The target is the TipAS antibiotic-recognition domain-containing protein from Bacillota.

Target sequence: MNDTAMEAQSFNEDMVHFLQEGLSVNTPQVLDRVKEHLSFLESKGHPSTPQDFLNQTEFFITDDYHRNMLEQQQVGYSYYLNKVASNYLSNQ

Starting nanobody binder, numbered sequentially along the chain: QVQLQESGGGLVQPGGSLRLSCAASGDISSFLAMGWYRQSPGKQRELVATIVRVFFTMHVYSVKGRFTISRENAKNAWYLQMNSLKPEDTGVYYCHAIDEGRRDSWGQGTQVTVSS

Co-folded model of the target and the binder:
């Protein structure tokens, strides 16, 4: 598994963990992790803006297959990500 | 709308490996999602692994650690490396893409059979 795939898996696991711990979408730890992830993607030639992140999470809510993949990891996860993305964009 | 063609399916023993390839007829660099789905006998089609712009790669839990999705933008292709195959992995595997305009493209499917 290459660096980008490993980091993406780590980001996903961290975000699921934050939801399981009950961290709010505006908790500095949560927002910092998003910043770290987007910076990593940019460093690997995959620039992603806060708006791109929000748009992606909106796709996750509307596409049954991707929504179900996220919800299988933790109930509410697809919606948590969307609210994290919305809050992250608002703080930029 | 791009055309998608799968290859690499076949018959394999449990514990074996296969590598599926999806070739696209056009540029894939701006796609929102590129993925692999499977349909087992008597079941609905399910997403197995996906490359999405922000998350890069995700895999469904049951195949995590055994399957790896990857892409080669220069070849307009993406792949599914399947290791440690189990009989429950048997099914028809489809590649699928969603472009910037949220238009779907599906391959015709390739059979993977894991005999017990």
């Amino acid at each position: 598994m290459n660096d980008t795939a490993m980091e993406a898996q780590s980001f996903n696991e961290d975000m699921v963990h934050f939801l399981q711990e009950g961290l709010s979408v505006n908790t500095p730890q949560v927002l910092d992790r998003v910043k770290e992830h987007l910076s990593f993607l940019e460093s690997k030639g995959h620039p992603s803006t806060p708006q791109d992140f929000l748009n992606q999470t909106e796709f996750f809510i509307t596409d049954d297959y991707h929504r179900n993949m996220l919800e299988q990891q933790q109930v509410g996860y697809s919606y948590y990500l969307n609210k994290v993305a919305s809050n992250y964009l608002s703080n930029q | 709308q791009v055309q998608l063609q799968e290859s690499g399916g076949g018959l394999v023993q449990p514990g074996g490996s296969l590598r599926l390839s999806c070739a696209a007829s056009g540029d894939i660099s701006s796609f929102l999602a590129m993925g692999w789905y499977r349909q087992s006998p008597g079941k609905q089609r399910e997403l197995v692994a996906t490359i999405v712009r922000v998350f890069f790669t995700m895999h469904v839990y049951s195949v995590k650690g055994r399957f790896t999705i990857s892409r080669e933008n220069a070849k307009n292709a993406w792949y599914l490396q399947m290791n440690s195959l189990k009989p429950e992995d048997t099914g028809v595997y489809y590649c699928h893409a969603i472009d910037e305009g949220r238009r779907d493209s599906w391959g015709q499917g390739t059979q993977v059979t894991v005999s017990s």

All structures and binding outcomes here are computed predictions, not laboratory measurements.

## Design 1: M58L

Which direction does binding move with M58L? It is predicted to stay about flat, so the starting binder remains the baseline.

In the binder's CDR2 loop, Met58 rests against target Phe60 and Leu70. Leucine keeps both and adds target Asn12 and Met69 without clear benefit, suggesting that either hydrophobic side chain suits this patch.

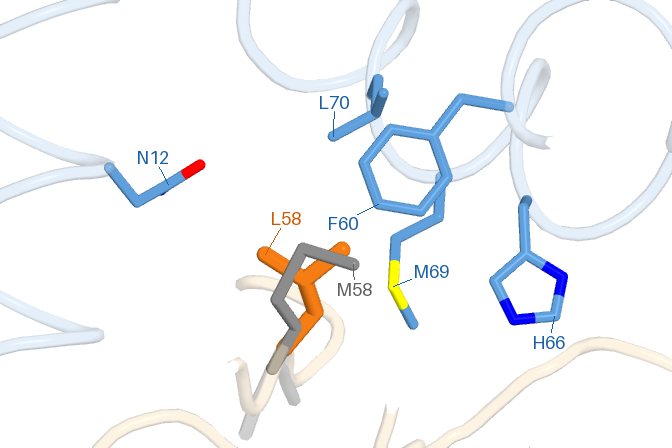
M58L, with the old side chain in gray, the new in orange, and target Asn12, Phe60, His66, Met69 and Leu70 in blue. In every panel, a dashed line is a polar contact in that particular model; the text goes by what most predictions agree on, which may be fewer bonds.

## Design 2: L32N

True or false: compared with the baseline, L32N changes binding very little. False; predicted binding deteriorates.

The binder's Leu32, in CDR1, only grazes target Gln56, and asparagine makes no lasting contact. So small a loss explains little, though leucine may help shape the loop.

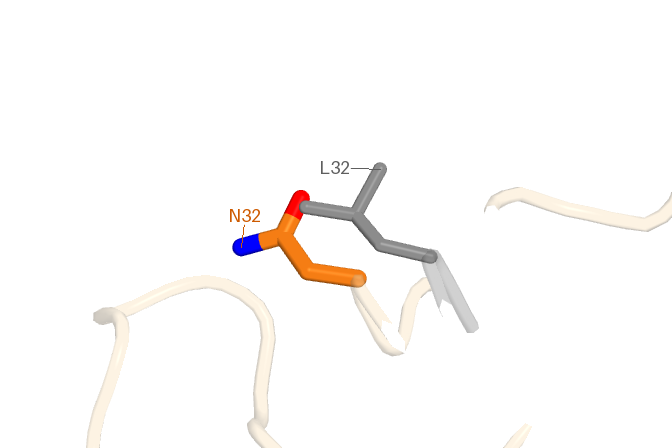
L32N, with no target residue near enough to draw.

## Design 3: V54N

Does V54N leave the target bound more firmly than the baseline does? No, less firmly, according to the prediction.

In CDR2, Val54 nestles against target Phe53 and Gln56 while its backbone hydrogen-bonds to target His37 and Gln56. With asparagine, the binder shifts and this position merely brushes target His46, although binder Phe56 gains target Phe11 and Phe60. A polar amide probably suits this partly hydrophobic site poorly.

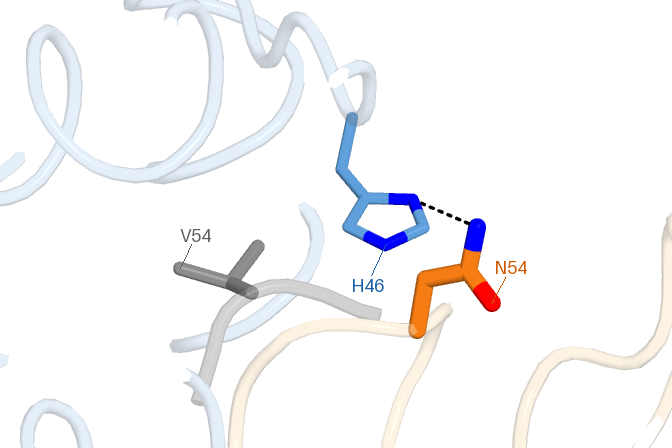
V54N near target His46, with the old binder laid onto the new pose.

## Design 4: V54F and M58I

If V54F and M58I are made, is the result a stronger or weaker binder? It is predicted to be weaker.

The binder cannot be placed reliably, so its new contacts are unknown. Phenylalanine may crowd valine's site by target Phe53, or isoleucine may fit poorly by target Phe60 and Leu70; the effects cannot be separated.

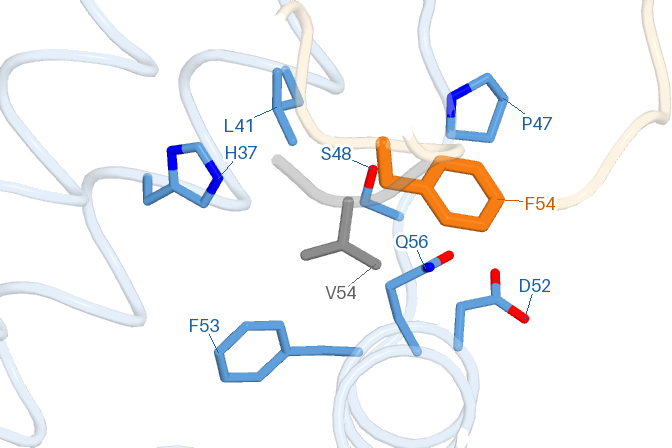
V54F among target residues including His37, Leu41, Phe53 and Gln56.

## Design 5: V52R

Which way does binding move with V52R? Sharply downward, in the prediction.

Val52 of CDR2 lies against target Gln56 and Phe60, and with arginine no dependable pose emerges. A long, charged side chain is probably hard to accommodate beside that aromatic ring.

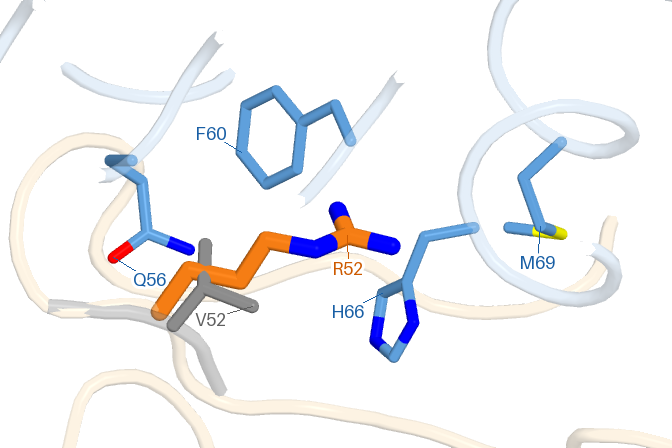
V52R with target Gln56, Phe60, His66 and Met69.

## Design 6: T50G

True or false: T50G makes little difference to binding. False; modelled binding deteriorates greatly.

Thr50 of CDR2 both touches and hydrogen-bonds to target His66. Glycine has no side chain to offer, and the binder's placement becomes uncertain, suggesting that threonine is an anchor.

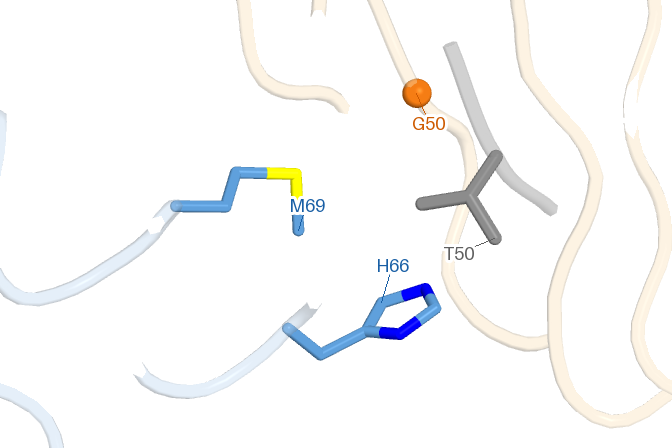
T50G with target His66 and Met69.

## Design 7: S30R

Do you think S30R leaves the target held more firmly? Yes, the predicted hold is firmer, and this design becomes the baseline.

Ser30 of CDR1 has no stable target contact, while arginine lightly touches target Pro47 and Asp52. The pose shifts, giving binder Leu32 a backbone hydrogen bond to target Gln56 and binder Arg53 a salt bridge to target Asp52. Extra positive charge near that aspartate may encourage this arrangement.

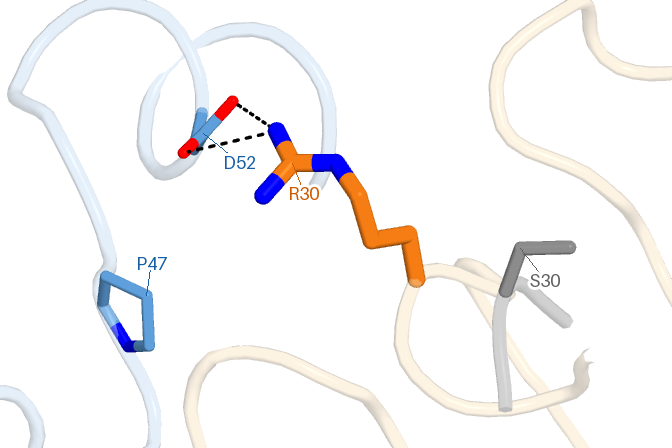
S30R with target Pro47 and Asp52.

## Design 8: L32P and V54I

With L32P and V54I, would you call the binder stronger or weaker? Much weaker, as computed.

Both binder positions lose their backbone hydrogen bonds to target Gln56, although Ile54 keeps the bond to target His37 and the packing against Leu41, Phe53 and Gln56. Proline's rigid backbone may distort CDR1, but either change could be responsible.

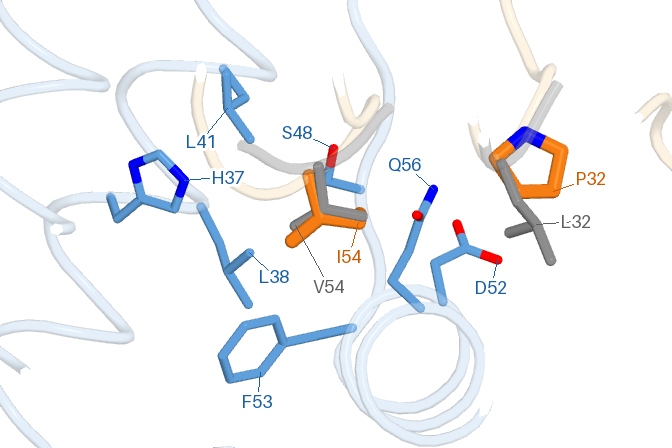
V54I and L32P with target residues including His37, Leu41, Phe53 and Gln56.

## Design 9: L32A

Where does L32A take binding? Downward, the prediction says.

Alanine loses the backbone hydrogen bond to target Gln56, as does binder Arg53, and a salt bridge gained between binder Lys64 and target Glu13 does not compensate. Leucine's bulk may position the surrounding backbone, which would also fit the asparagine and proline results.

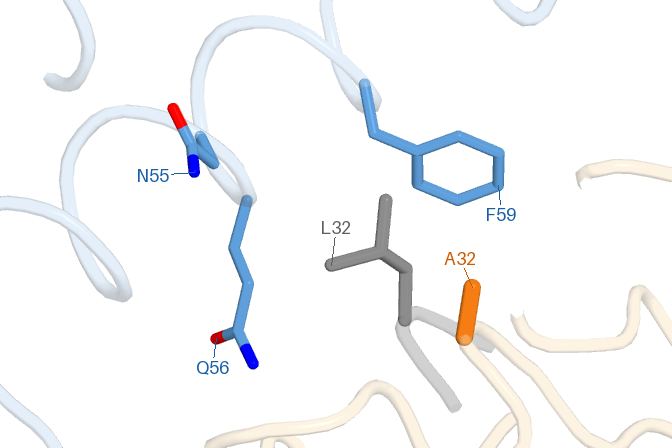
L32A with target Asn55, Gln56 and Phe59.

## Design 10: I98L and E100H

True or false: I98L with E100H leaves binding close to the baseline. False; it is expected to deteriorate.

In the binder's CDR3, position 98 meets target Phe59 with either side chain, and position 100 has no persistent partner before or after. The contacts do not explain the decline.

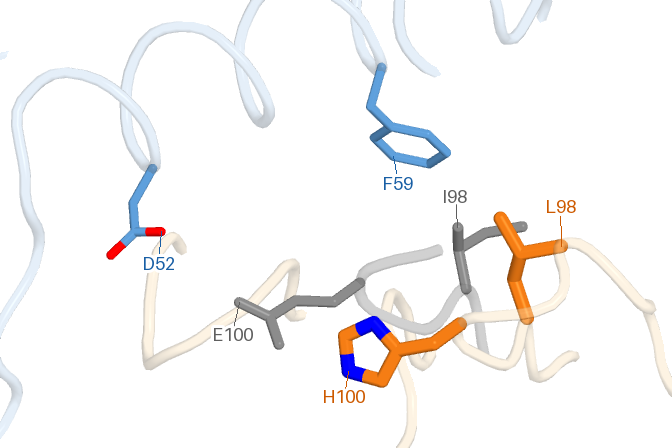
I98L and E100H with target Asp52 and Phe59.

## Design 11: I98M

Is the target bound more firmly after I98M? No, it is modelled as bound about as firmly, and the baseline keeps Ile98.

Methionine leans on target Phe59 just as isoleucine does, so the ring appears to accept more than one hydrophobic shape.

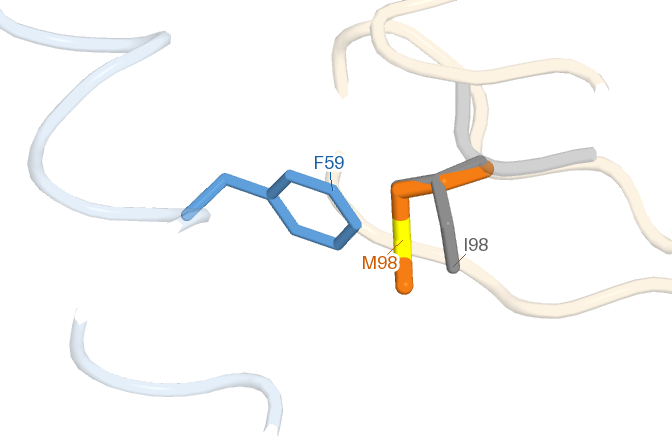
I98M with target Phe59.

## Design 12: V54Y

Would V54Y give a stronger or weaker binder? A weaker one, by prediction.

Tyrosine keeps target Leu41 but trades Phe53 and Gln56 for Thr4 and His46, losing valine's backbone hydrogen bonds. Binder Leu32 and Arg53 also lose their bonds to target Gln56, and Arg53 its salt bridge. Binder Phe55 gains contacts, including a backbone bond to target His37, yet tyrosine seems too large for valine's site.

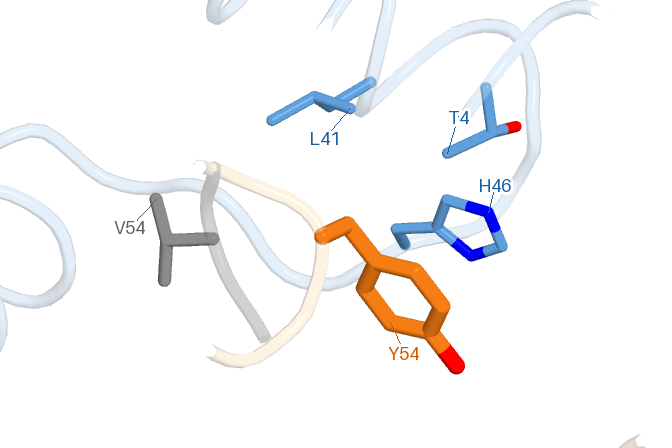
V54Y with target Thr4, Leu41 and His46, the old binder overlaid on the new pose.

## Design 13: T50V

In which direction does T50V move binding? Predicted binding falls steeply.

Valine is about threonine's size but lacks its hydroxyl, and no trustworthy pose results. Together with T50G, this suggests that the hydrogen bond to target His66 matters beyond simply filling the space.

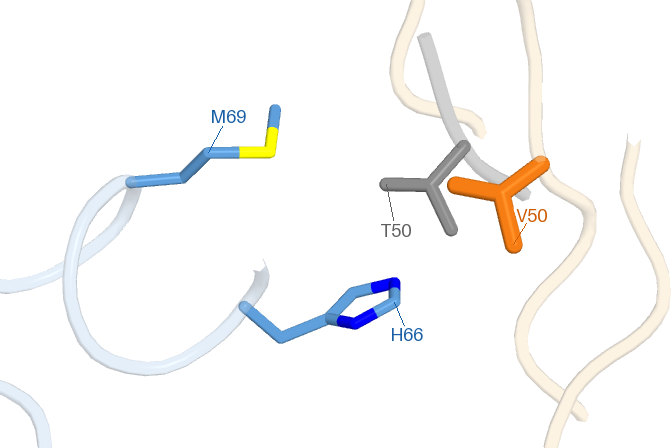
T50V with target His66 and Met69.

## Design 14: I98V and R102F

True or false: I98V with R102F hardly alters binding. False; computed binding improves, and both changes join S30R in the baseline.

In CDR3, Val98 preserves the contact with target Phe59. Binder Arg102 only skims target Asn55, Glu58, Phe59 and Thr62, whereas phenylalanine settles against Glu58 and Phe59. Aromatic packing is a plausible cause, though neither change is tested alone.

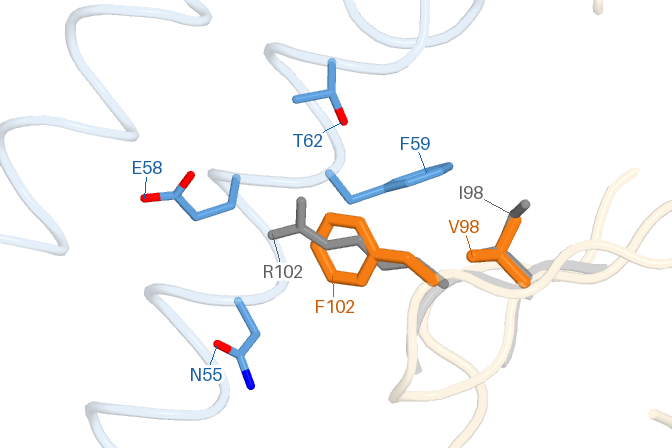
R102F and I98V with target Asn55, Glu58, Phe59 and Thr62.

## Design 15: V54G and F102K

Would you expect a firmer hold on the target with V54G and F102K? No, the modelled hold is far looser.

Glycine gives up valine's packing and backbone hydrogen bonds, and lysine lets go of target Glu58 and Phe59. Binder Arg30 and Arg53 lose their salt bridges to target Asp52, and binder Leu32 its bond to target Gln56. Removing hydrophobic support from both loops probably outweighs the contacts gained by binder Met58 and Lys64.

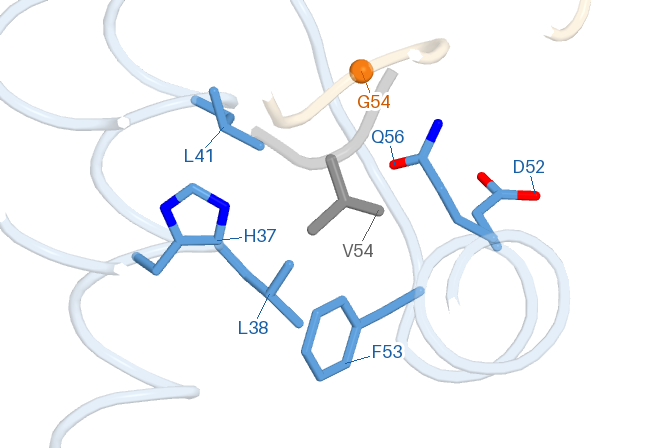
V54G with target residues including His37, Leu41, Phe53 and Gln56.

## Design 16: A33M

If A33M is made, is the binder stronger or weaker? It is predicted to be far weaker.

Ala33 of CDR1 sits against target Phe59. With methionine the complex has no reliable arrangement, perhaps because there is room for little more than a methyl group.

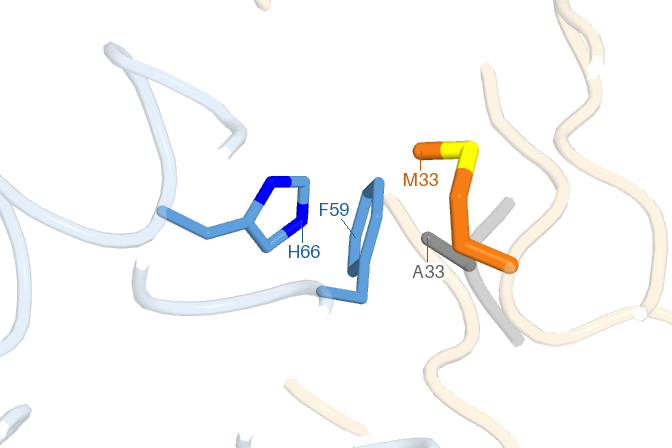
A33M with target Phe59 and His66.

## Design 17: F55Y and F56I

Which way does binding go with F55Y and F56I? Downward, as modelled.

In CDR2, Phe55 contacts the target's hydrophobic Phe11, Phe60 and Leu81. Tyrosine instead lies by target Thr4 and His46, previously the partners of binder Phe56, while Ile56 just grazes target Ala8. Burying a hydroxyl in the hydrophobic cluster may be costly, though F56I could contribute.

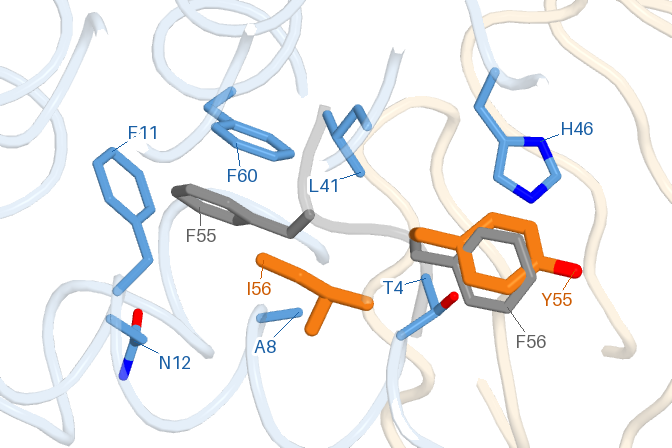
F55Y and F56I with target residues including Thr4, Ala8, Phe11, His46 and Phe60.

## Design 18: F55Y and F102Y

True or false: F55Y with F102Y has little effect on binding. False; predicted binding worsens.

Binder Tyr55 again misses phenylalanine's partners, making only glancing contact with target Ala8, His37, Leu41 and Phe53. Binder Tyr102 keeps target Phe59 but loses Glu58. This fits an unwelcome hydroxyl at position 55 without isolating it.

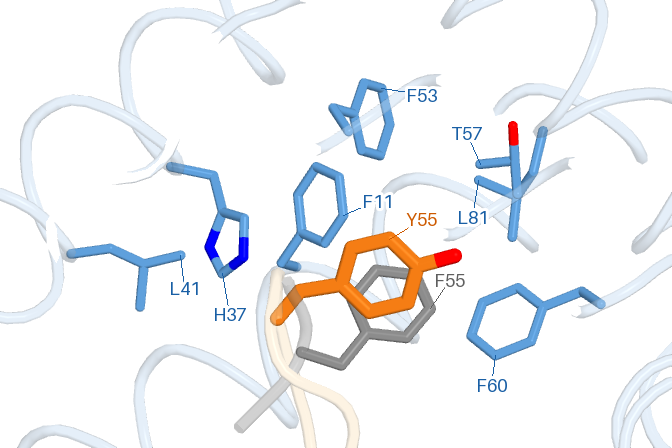
F55Y with target residues including Phe11, His37, Phe53, Phe60 and Leu81.

## Design 19: V54L and F55G

Do V54L and F55G leave the target bound more firmly than the baseline does? Yes, far more firmly in the prediction, and both are kept.

Leucine retains valine's backbone hydrogen bonds to target His37 and Gln56 and its packing against Phe53 and Gln56. Glycine surrenders the hydrophobic cluster and scarcely reaches target Ala8. However, binder Phe56 now lies against target Ala8, Gln9, Asn12, Phe60 and Leu70, while binder Leu32 gains target Phe59 and binder Ala33 gains target His66. Glycine's flexibility may let the loop resettle around leucine, but the gain belongs to the pair.

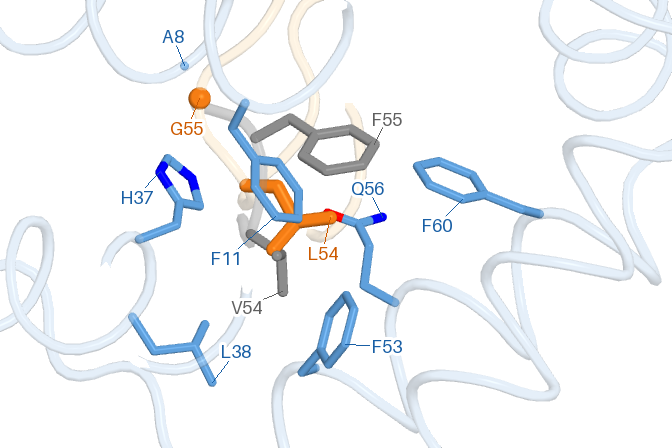
V54L and F55G with target residues including Ala8, His37, Phe53, Gln56 and Phe60.

## The best design and what the target wants

The best design carries S30R, V54L, F55G, I98V and R102F. It is predicted to bind far better than the starting nanobody, with a confidently modelled interface.

Final sequence: QVQLQESGGGLVQPGGSLRLSCAASGDISRFLAMGWYRQSPGKQRELVATIVRLGFTMHVYSVKGRFTISRENAKNAWYLQMNSLKPEDTGVYYCHAVDEGFRDSWGQGTQVTVSS

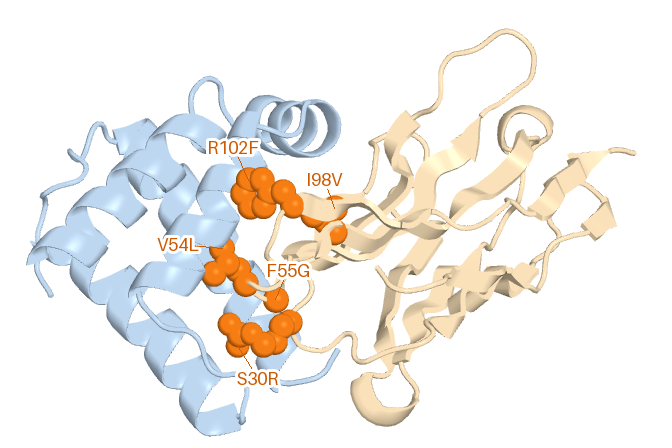
The whole final complex, with the target pale blue, the binder pale orange and side chains that differ from the start as orange spheres.

The predictions favor a CDR2 anchored by hydrogen bonds: threonine at 50 for target His66, and a medium aliphatic residue at 54 whose backbone reaches target His37 and Gln56, best as leucine paired with Gly55. Binder Val52, Phe56 and Met58 cover the hydrophobic surface around target Phe60 and Leu70, while framework Tyr37 and Leu47 meet target Tyr65.

In CDR1, they favor a positive charge at 30 near target Asp52, leucine at 32 and a small alanine at 33. In CDR3, they favor an aliphatic residue at 98 together with phenylalanine at 102, both against target Phe59.

They argue against losing the hydroxyl at binder position 50, replacing Leu32, adding bulk at 33, or placing arginine at 52 or a polar or aromatic side chain at 54. Tyrosine at 55 also looks unfavorable, although it appears only alongside other changes.